Reshaping a minibinder against an HPt domain

The target was an HPt domain-containing protein from Acidobacteriota, and the starting design was an 89-residue minibinder.

Target sequence: MAEQLNGTTLELEVALSRVGGDAELLKEIASLFLEEYPKVLMDLRDALTREDGRLLERTAHGLKGSVSNFGARAAVEAAFRLENMGRARQFNEVDRALNTLEHALAALRPELESL

Starting design: MNVKEVLKEAKEMVKIFEEMFNFDFFDDDDDDDDDDDKELRSRGATRFFFRVLYLLYELQDTSTNDDDRREFIKLLRKAIKLFKKLRKQ

Structure prediction before any mutation:
Amino acid sequence: MAEQLNGTTLELEVALSRVGGDAELLKEIASLFLEEYPKVLMDLRDALTREDGRLLERTAHGLKGSVSNFGARAAVEAAFRLENMGRARQFNEVDRALNTLEHALAALRPELESL
Amino acid sequence: MNVKEVLKEAKEMVKIFEEMFNFDFFDDDDDDDDDDDKELRSRGATRFFFRVLYLLYELQDTSTNDDDRREFIKLLRKAIKLFKKLRKQ
Repeated sequence: MAEQLNGTTLELEVALSRVGGDAELLKEIASLFLEEYPKVLMDLRDALTREDGRLLERTAHGLKGSVSNFGARAAVEAAFRLENMGRARQFNEVDRALNTLEHALAALRPELESL
Repeated sequence: MNVKEVLKEAKEMVKIFEEMFNFDFFDDDDDDDDDDDKELRSRGATRFFFRVLYLLYELQDTSTNDDDRREFIKLLRKAIKLFKKLRKQ
């Protein structure tokens, strides 16, 4: 029976594989990520306030890669949208995309805390 | 990025982390830094943490053998230890 793929915000087997099967390392990374990502959200909102497309693009790019390690597809998609908006210097939808990203990260949090 | 580039950047970042934090914390026992200087260093550390996670992601997109992955994970463990020291201070 094929399991439902992409049914979770955290893909545990992906995340564990990235750290070589070291569950304690994954738990540490997840804990630090949860402590630190609000600062990244602040940087993204700063970029919006300043209409700084390069800052928006680079910050979103880094976050996209970081959340990809958890298989967190909704967060990845939201970060990708922000990256593209920064590259294009288009700020009119950034607030909505930031809200979407925040919701995706909030959904990821309890799953990372369960590690 | 290819595996060599990922590993080279990870090594450089860990070296920068060690120099920044060991030099700062080892030689300065008082809190002369004002709140703005501490916040700037904290933001820098946060950016390095997320860059290391980004390099971990880049590693999975390459044809990475087990030895290279193991080498990166050693660097990752070291980077995590250094970051935790900063966050505890």

The binder lay against a helical face of the target, using its second and third helices. From helix 2, Phe49, Phe50 and Leu53 covered a largely nonpolar patch that included the target's Ile29, Leu32, Phe33, Val40 and Leu63, while Tyr54 and Tyr57 rested on target Gly65. Helix 3 supplied further packing and salt bridges to the target's Asp22, Glu28 and Glu36.

Nothing was measured in the laboratory: every structure and outcome was computed. Each variant was built from, and compared with, the best design so far, called the incumbent.

1. The first variant combined p.Phe49His, p.Arg77Glu and p.Phe83Leu. Both phenylalanines had packed against the target's Leu32 and Glu36, and Arg77 had formed a salt bridge with target Asp22. After these changes, predicted affinity was far lower. His49 and Leu83 touched only target Leu32, and Glu77 placed one negative charge beside another. Repulsion and thinner packing at position 49 were plausible causes, though neither was tested alone.

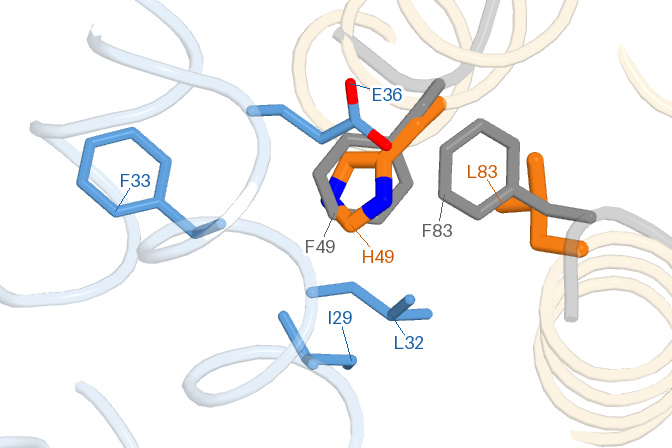
p.Phe49His and p.Phe83Leu beside target Ile29, Leu32, Phe33 and Glu36, with old side chains gray, new ones orange and target residues blue. Dashes in these pictures mark polar contacts in a single prediction; the text follows the consensus of the predictions, so the two can differ.

2. Helix 2 received p.Thr46Glu, p.Phe50His, p.Leu53His and p.Leu56Phe. Thr46 had hydrogen-bonded to target Glu36, Phe50 and Leu53 had covered the nonpolar patch, and Leu56 had touched target Arg18 and Asn69. The changes seemed to hurt predicted binding severely. No reliable arrangement of the complex emerged. Polar histidines on a greasy surface, and a carboxylate near target Glu36, were possible liabilities.

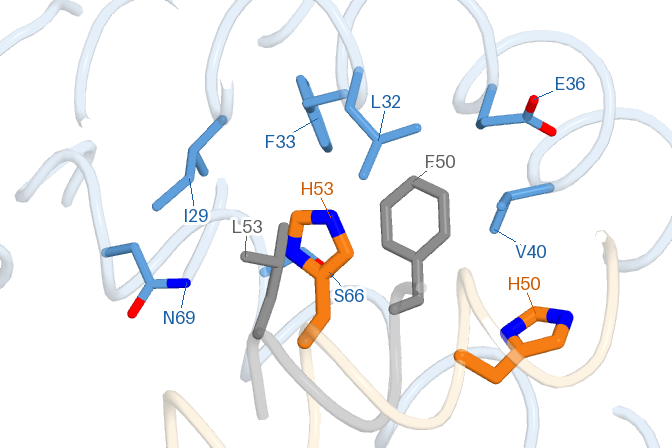
p.Phe50His and p.Leu53His with target Ile29, Phe33, Val40 and Ser66.

3. The next variant carried p.Phe49Trp and p.Gln60Asn. Phe49 had contacted the target's Leu32, Phe33 and Glu36, and Gln60 had leaned on target Arg18. The computed verdict was beneficial, and this variant became the incumbent. Trp49 reached target Ile29 in place of Phe33, while Asn60 only grazed target Arg18. The binder's Arg43 and Arg47 also gained salt bridges to target Asp46 and Asp43, respectively. The broader ring may have helped the helix settle, but credit belonged to the pair.

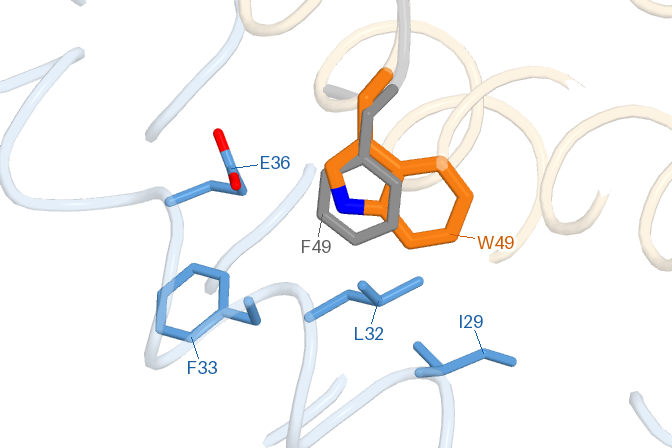
p.Phe49Trp with target Ile29, Leu32, Phe33 and Glu36.

4. In helix 2, p.Leu53Phe was paired with p.Asp61Gly. Leu53 had packed on the target's Phe33 and Ser66, whereas Asp61 had merely brushed the target around Arg18. After these changes, predicted affinity was lower. Phe53 added contacts with target Ile29 and Leu32, yet the two newly gained salt bridges disappeared. The bulkier ring may have displaced the helix, or the flexible glycine may have weakened it.

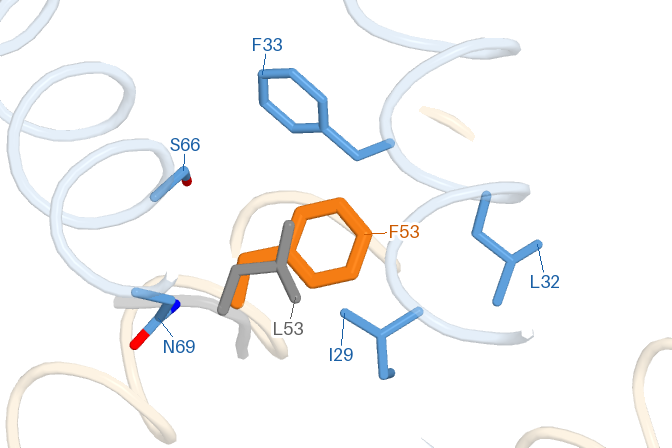
p.Leu53Phe with target Ile29, Leu32, Phe33, Ser66 and Asn69.

5. This variant joined p.Thr46Trp to p.Phe50Ile. Thr46 had contacted the target's Glu36 and Lys39, and Phe50 had spread across the patch from target Phe33 to Ser66. The changes seemed to do essentially nothing to predicted binding. Trp46 extended to target Val40 and Asp43, while Ile50 packed only on Val40 and the binder's Arg43 lost its salt bridges. Gains and losses may have cancelled.

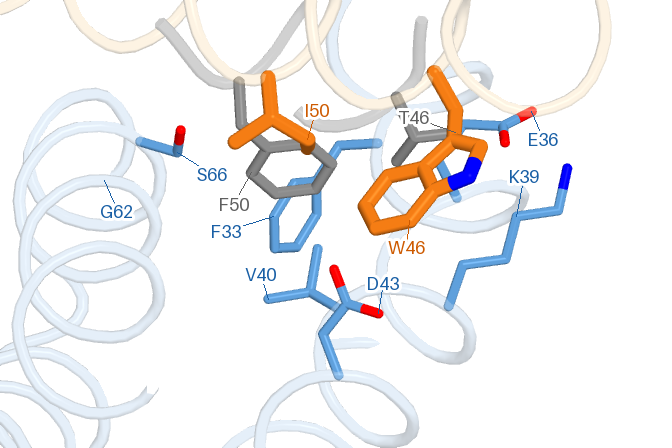
p.Phe50Ile and p.Thr46Trp with target Phe33, Glu36, Lys39, Val40 and Asp43.

6. Next came p.Leu56Tyr, p.Asp61Ser and p.Arg77Asp. Leu56 had touched target Asn69, Asp61 had made only glancing contact, and Arg77 had paired with target Asp22. The computed verdict was strongly detrimental. Tyr56 hydrogen-bonded to the backbone of target Arg18 and Val19, but Ser61 and Asp77 made no lasting contact. As in variant 1, an acid had replaced Arg77, suggesting that positive charge mattered there.

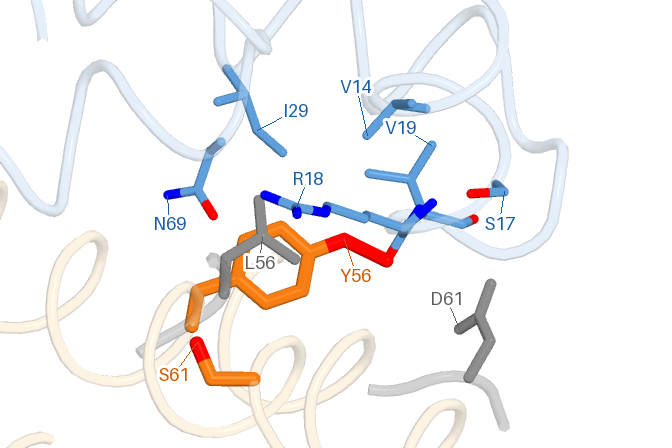
p.Leu56Tyr and p.Asp61Ser with target Ser17, Arg18, Val19 and Asn69.

7. The changes p.Thr46Ala, p.Phe50Ile and p.Phe83Leu were made together. Thr46 had hydrogen-bonded to target Glu36, Phe50 had occupied the nonpolar patch, and Phe83 had touched target Leu32 and Glu36. Predicted affinity was higher afterward, and all three were carried forward. Ile50 now packed on the target's Phe33, Val40, Gly62, Leu63 and Ser66, much more broadly than it had beside Trp46. Ala46 still touched target Glu36 and Lys39, and Leu83 kept target Leu32. Smaller side chains perhaps let the helices sit closer.

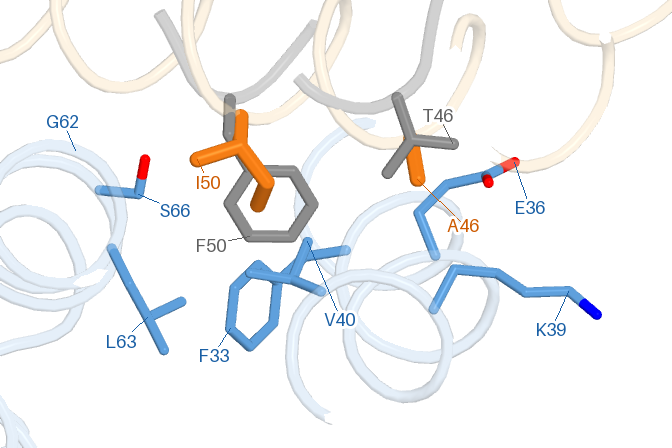
p.Phe50Ile and p.Thr46Ala with target Phe33, Glu36, Lys39, Val40, Leu63 and Ser66.

8. This variant contained p.Trp49Phe, p.Arg77Lys, p.Ile80Val and p.Arg87Lys. Trp49 and Ile80 had both packed on target Leu32, and the arginines had paired with target Asp22 and Glu35. The changes seemed to leave predicted binding about where it was, so the incumbent stayed. Phe49 covered the same target residues plus Phe33, Val80 preserved its packing, and both lysines maintained the salt bridges. Chemical class apparently mattered more here than exact identity.

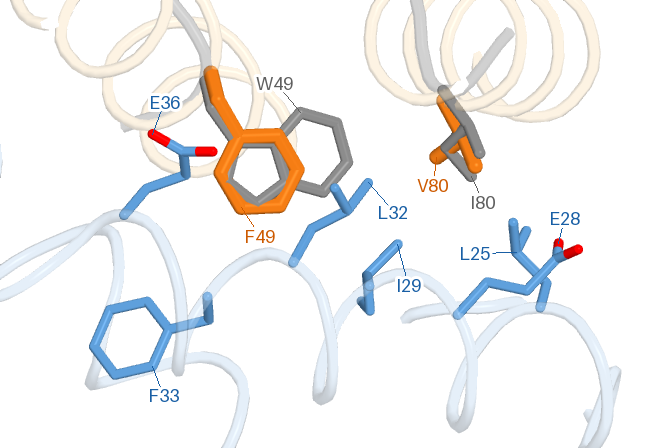
p.Trp49Phe and p.Ile80Val with target Glu28, Ile29, Leu32, Phe33 and Glu36.

9. The helix 3 changes p.Ile80Val and p.Arg87Lys were then tried by themselves. Ile80 had touched the target's Glu28 and Leu32, and Arg87 its Leu32 and Glu35. The computed verdict was inconsequential. Those contacts survived, and Lys87 added a salt bridge to target Glu36 while lying near target Lys39. The extra attraction may have been offset by repulsion.

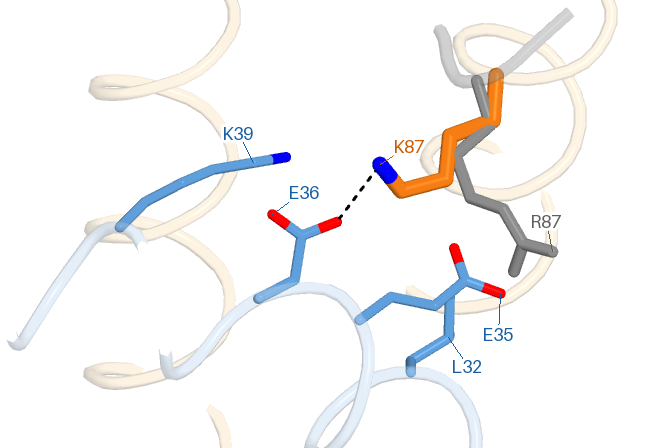
p.Arg87Lys with target Leu32, Glu35, Glu36 and Lys39.

10. The next set was p.Ala46Leu, p.Arg47Ala, p.Leu76Pro and p.Arg77Lys. Ala46 had touched target Glu36 and Lys39, Leu76 had packed on target Leu25 and Ile29, and the arginines had paired with target Asp43 and Asp22. After these changes, predicted affinity was far lower, and the binder could not be placed with confidence. Proline, which lacks a backbone amide hydrogen, probably disrupted helix 3. Removing the charge at 47 may have contributed, whereas Lys77 had already been tolerated.

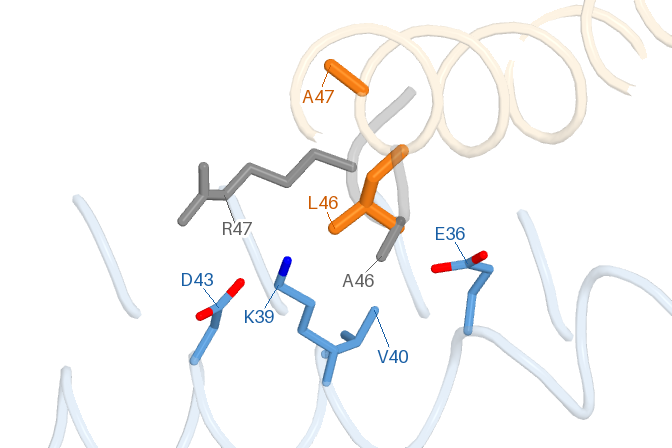
p.Ala46Leu and p.Arg47Ala with target Glu36, Lys39, Val40 and Asp43.

11. This variant introduced p.Ile50Leu, p.Leu56Ser and p.Asn60Glu. Ile50 had sat in the nonpolar patch, Leu56 had packed on target Asn69, and Asn60 had lacked a steady partner. The changes seemed to hurt predicted binding. Leu50 kept most contacts but lost target Gly62, Ser56 scarcely reached target Asn69, and Glu60 formed a salt bridge with target Arg18. The new charge pair apparently could not repay the lost packing.

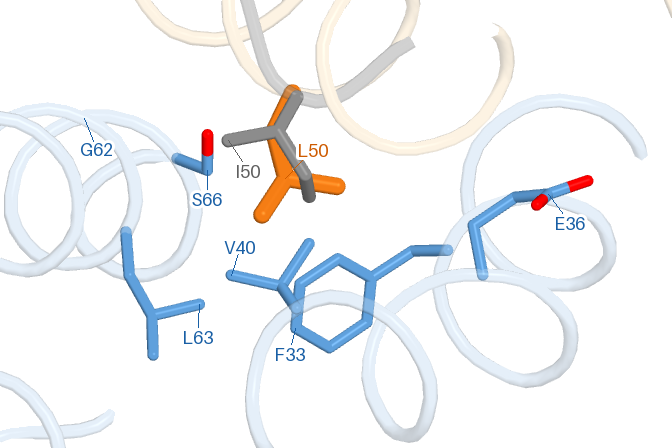
p.Ile50Leu with target Phe33, Val40, Gly62, Leu63 and Ser66.

12. Here p.Tyr54Thr accompanied p.Ile80His. Tyr54 had hydrogen-bonded to target His61 and packed on it and Gly65, while Ile80 had touched target Glu28 and Leu32. The computed verdict was neutral. Thr54 hydrogen-bonded to the backbone of target Gly62 instead, and His80 retained both packing partners. Neither position seemed to demand its original side chain.

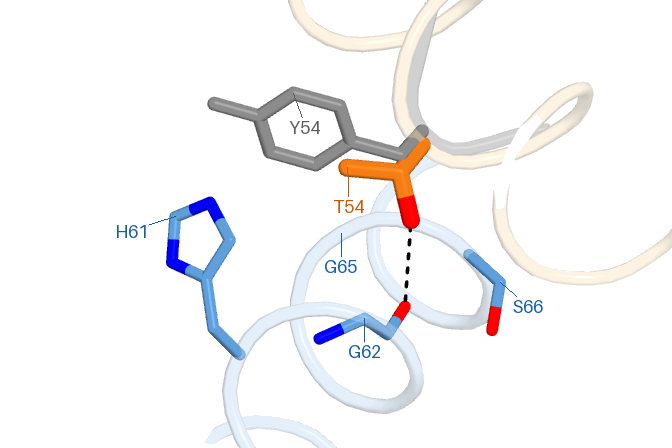
p.Tyr54Thr with target His61, Gly62, Gly65 and Ser66.

13. The changes p.Phe21Leu, p.Leu59Ile, p.Asp68Glu and p.Ile80Val spanned all three helices. Of the old residues, only Ile80 had steadily contacted the target, at Glu28 and Leu32. Predicted affinity was higher afterward, making this variant the incumbent. Val80 kept the same partners, and the other three remained off the interface. Elsewhere, the binder's Asn60 gained a hydrogen bond to the backbone of target Arg18, and Tyr54 gained a backbone hydrogen bond with target Ser66. Since Val80 had appeared in two neutral variants, an indirect effect on the fold was plausible, but the contacts identified no responsible change.

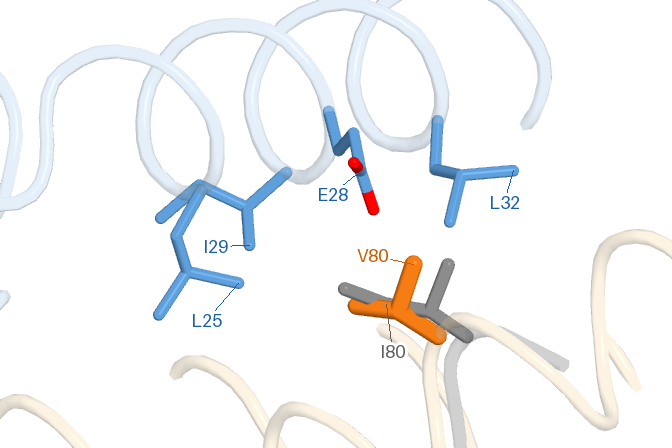
p.Ile80Val with target Leu25, Glu28, Ile29 and Leu32.

14. In the next variant, p.Phe17Leu and p.Glu18Lys joined p.Tyr54Asp. The two helix 1 residues had made no steady target contact, while Tyr54 had engaged the target's His61, Gly65 and Ser66. The changes seemed to hurt predicted binding. Asp54 touched only target Gly62, and the other two stayed clear of the interface. Because threonine had been tolerated at 54, losing the ring was an incomplete explanation; the helix 1 changes may have unsettled the fold.

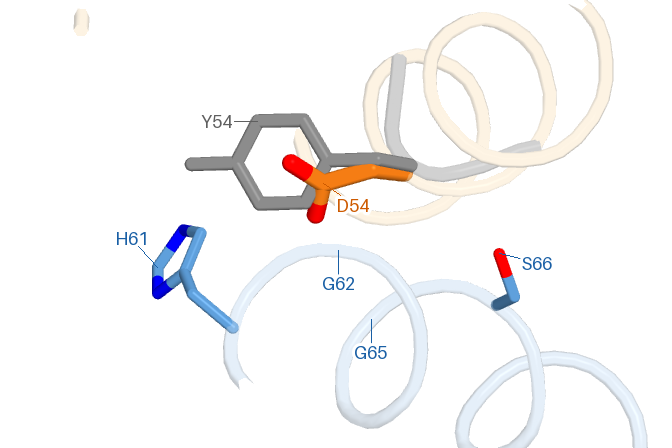
p.Tyr54Asp with target His61, Gly62, Gly65 and Ser66.

15. Helix 1 received p.Phe25Lys and p.Asp27Arg, at positions with no steady target contact. The computed verdict was inconsequential. Neither new side chain engaged the target, so the added positive charge presumably lay too far away to matter.

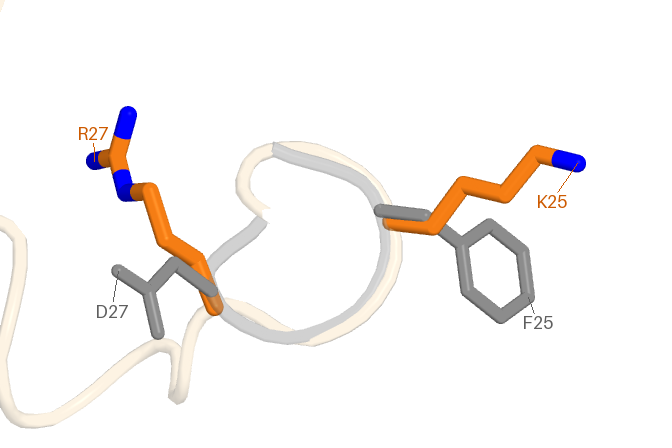
p.Phe25Lys and p.Asp27Arg, with no target residue near enough to draw.

16. The change p.Tyr54Asp returned, now with p.Ile73Leu. Tyr54 had contacted the target's His61, Gly65 and Ser66, and Ile73 had packed on its Val19 and Leu25. After these changes, predicted affinity was about the same. Asp54 again touched only target Gly62, and Leu73 kept target Val19. Unless Leu73 compensated, this implicated the helix 1 changes in the decline of variant 14.

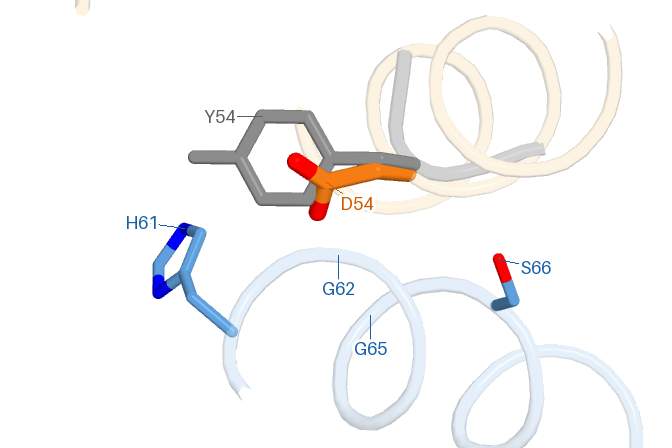
p.Tyr54Asp beside target His61, Gly62, Gly65 and Ser66.

17. This variant combined p.Arg47Asn, p.Leu56Thr and p.Val80Lys. Arg47 had paired with target Asp43, Leu56 had touched target Asn69, and Val80 had packed on target Glu28 and Leu32. The changes seemed to hurt predicted binding severely, leaving no dependable model of the complex. A lost salt bridge, a poorer helix former at 56 and a charge beside target Leu32 could each have contributed.

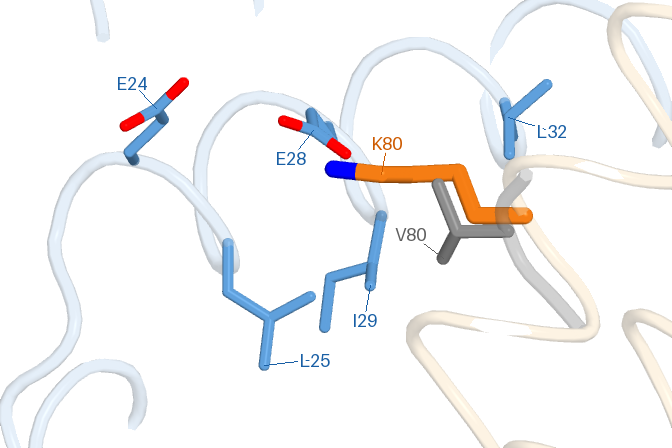
p.Val80Lys, laid onto the incumbent's pose, with target Leu25, Glu28, Ile29 and Leu32.

The best design overall was variant 13, which accumulated the changes of variants 3, 7 and 13. It was predicted to bind far better than the starting design, and its interface was modelled with confidence.

Final design: MNVKEVLKEAKEMVKIFEEMLNFDFFDDDDDDDDDDDKELRSRGAARFWIRVLYLLYEINDTSTNDDERREFIKLLRKAVKLLKKLRKQ

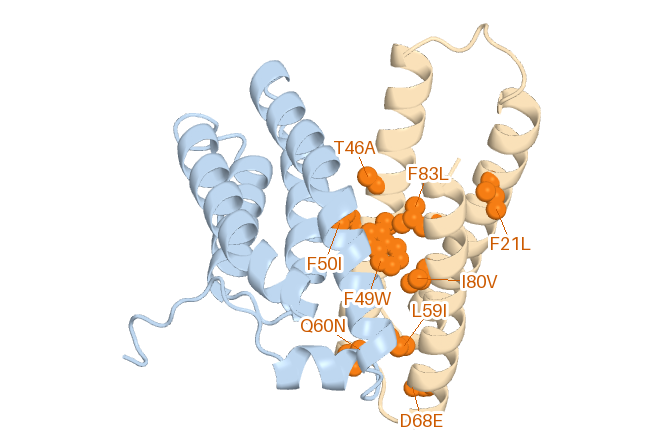
The final complex, with the target pale blue, the binder pale orange and side chains that differ from the start as orange spheres.

The predictions favored a nonpolar center flanked by positive charges. Over the target's Ile29, Leu32, Phe33, Val40 and Leu63, they favored tryptophan or phenylalanine at binder position 49, isoleucine at 50 alongside alanine at 46, and leucine at 53. Leucine was retained at 56, against target Asn69, and aliphatic residues at 73, 76, 80 and 83 covered the target from Val19 to Leu32. Around this center, binder position 77 suited arginine or lysine opposite target Asp22, arginines at 43 and 47 met target Asp43 and Asp46, and 87 accepted either basic residue. Position 54 was permissive.

The predictions disfavored variants with an acid at 77, histidines at 49, 50 or 53, proline within helix 3, lysine at 80, a small polar residue at 56 or no charge at 47. Each of these came with other changes, so the individual warnings remained inferences. Added bulk and new contacts were no guarantee of better predicted binding.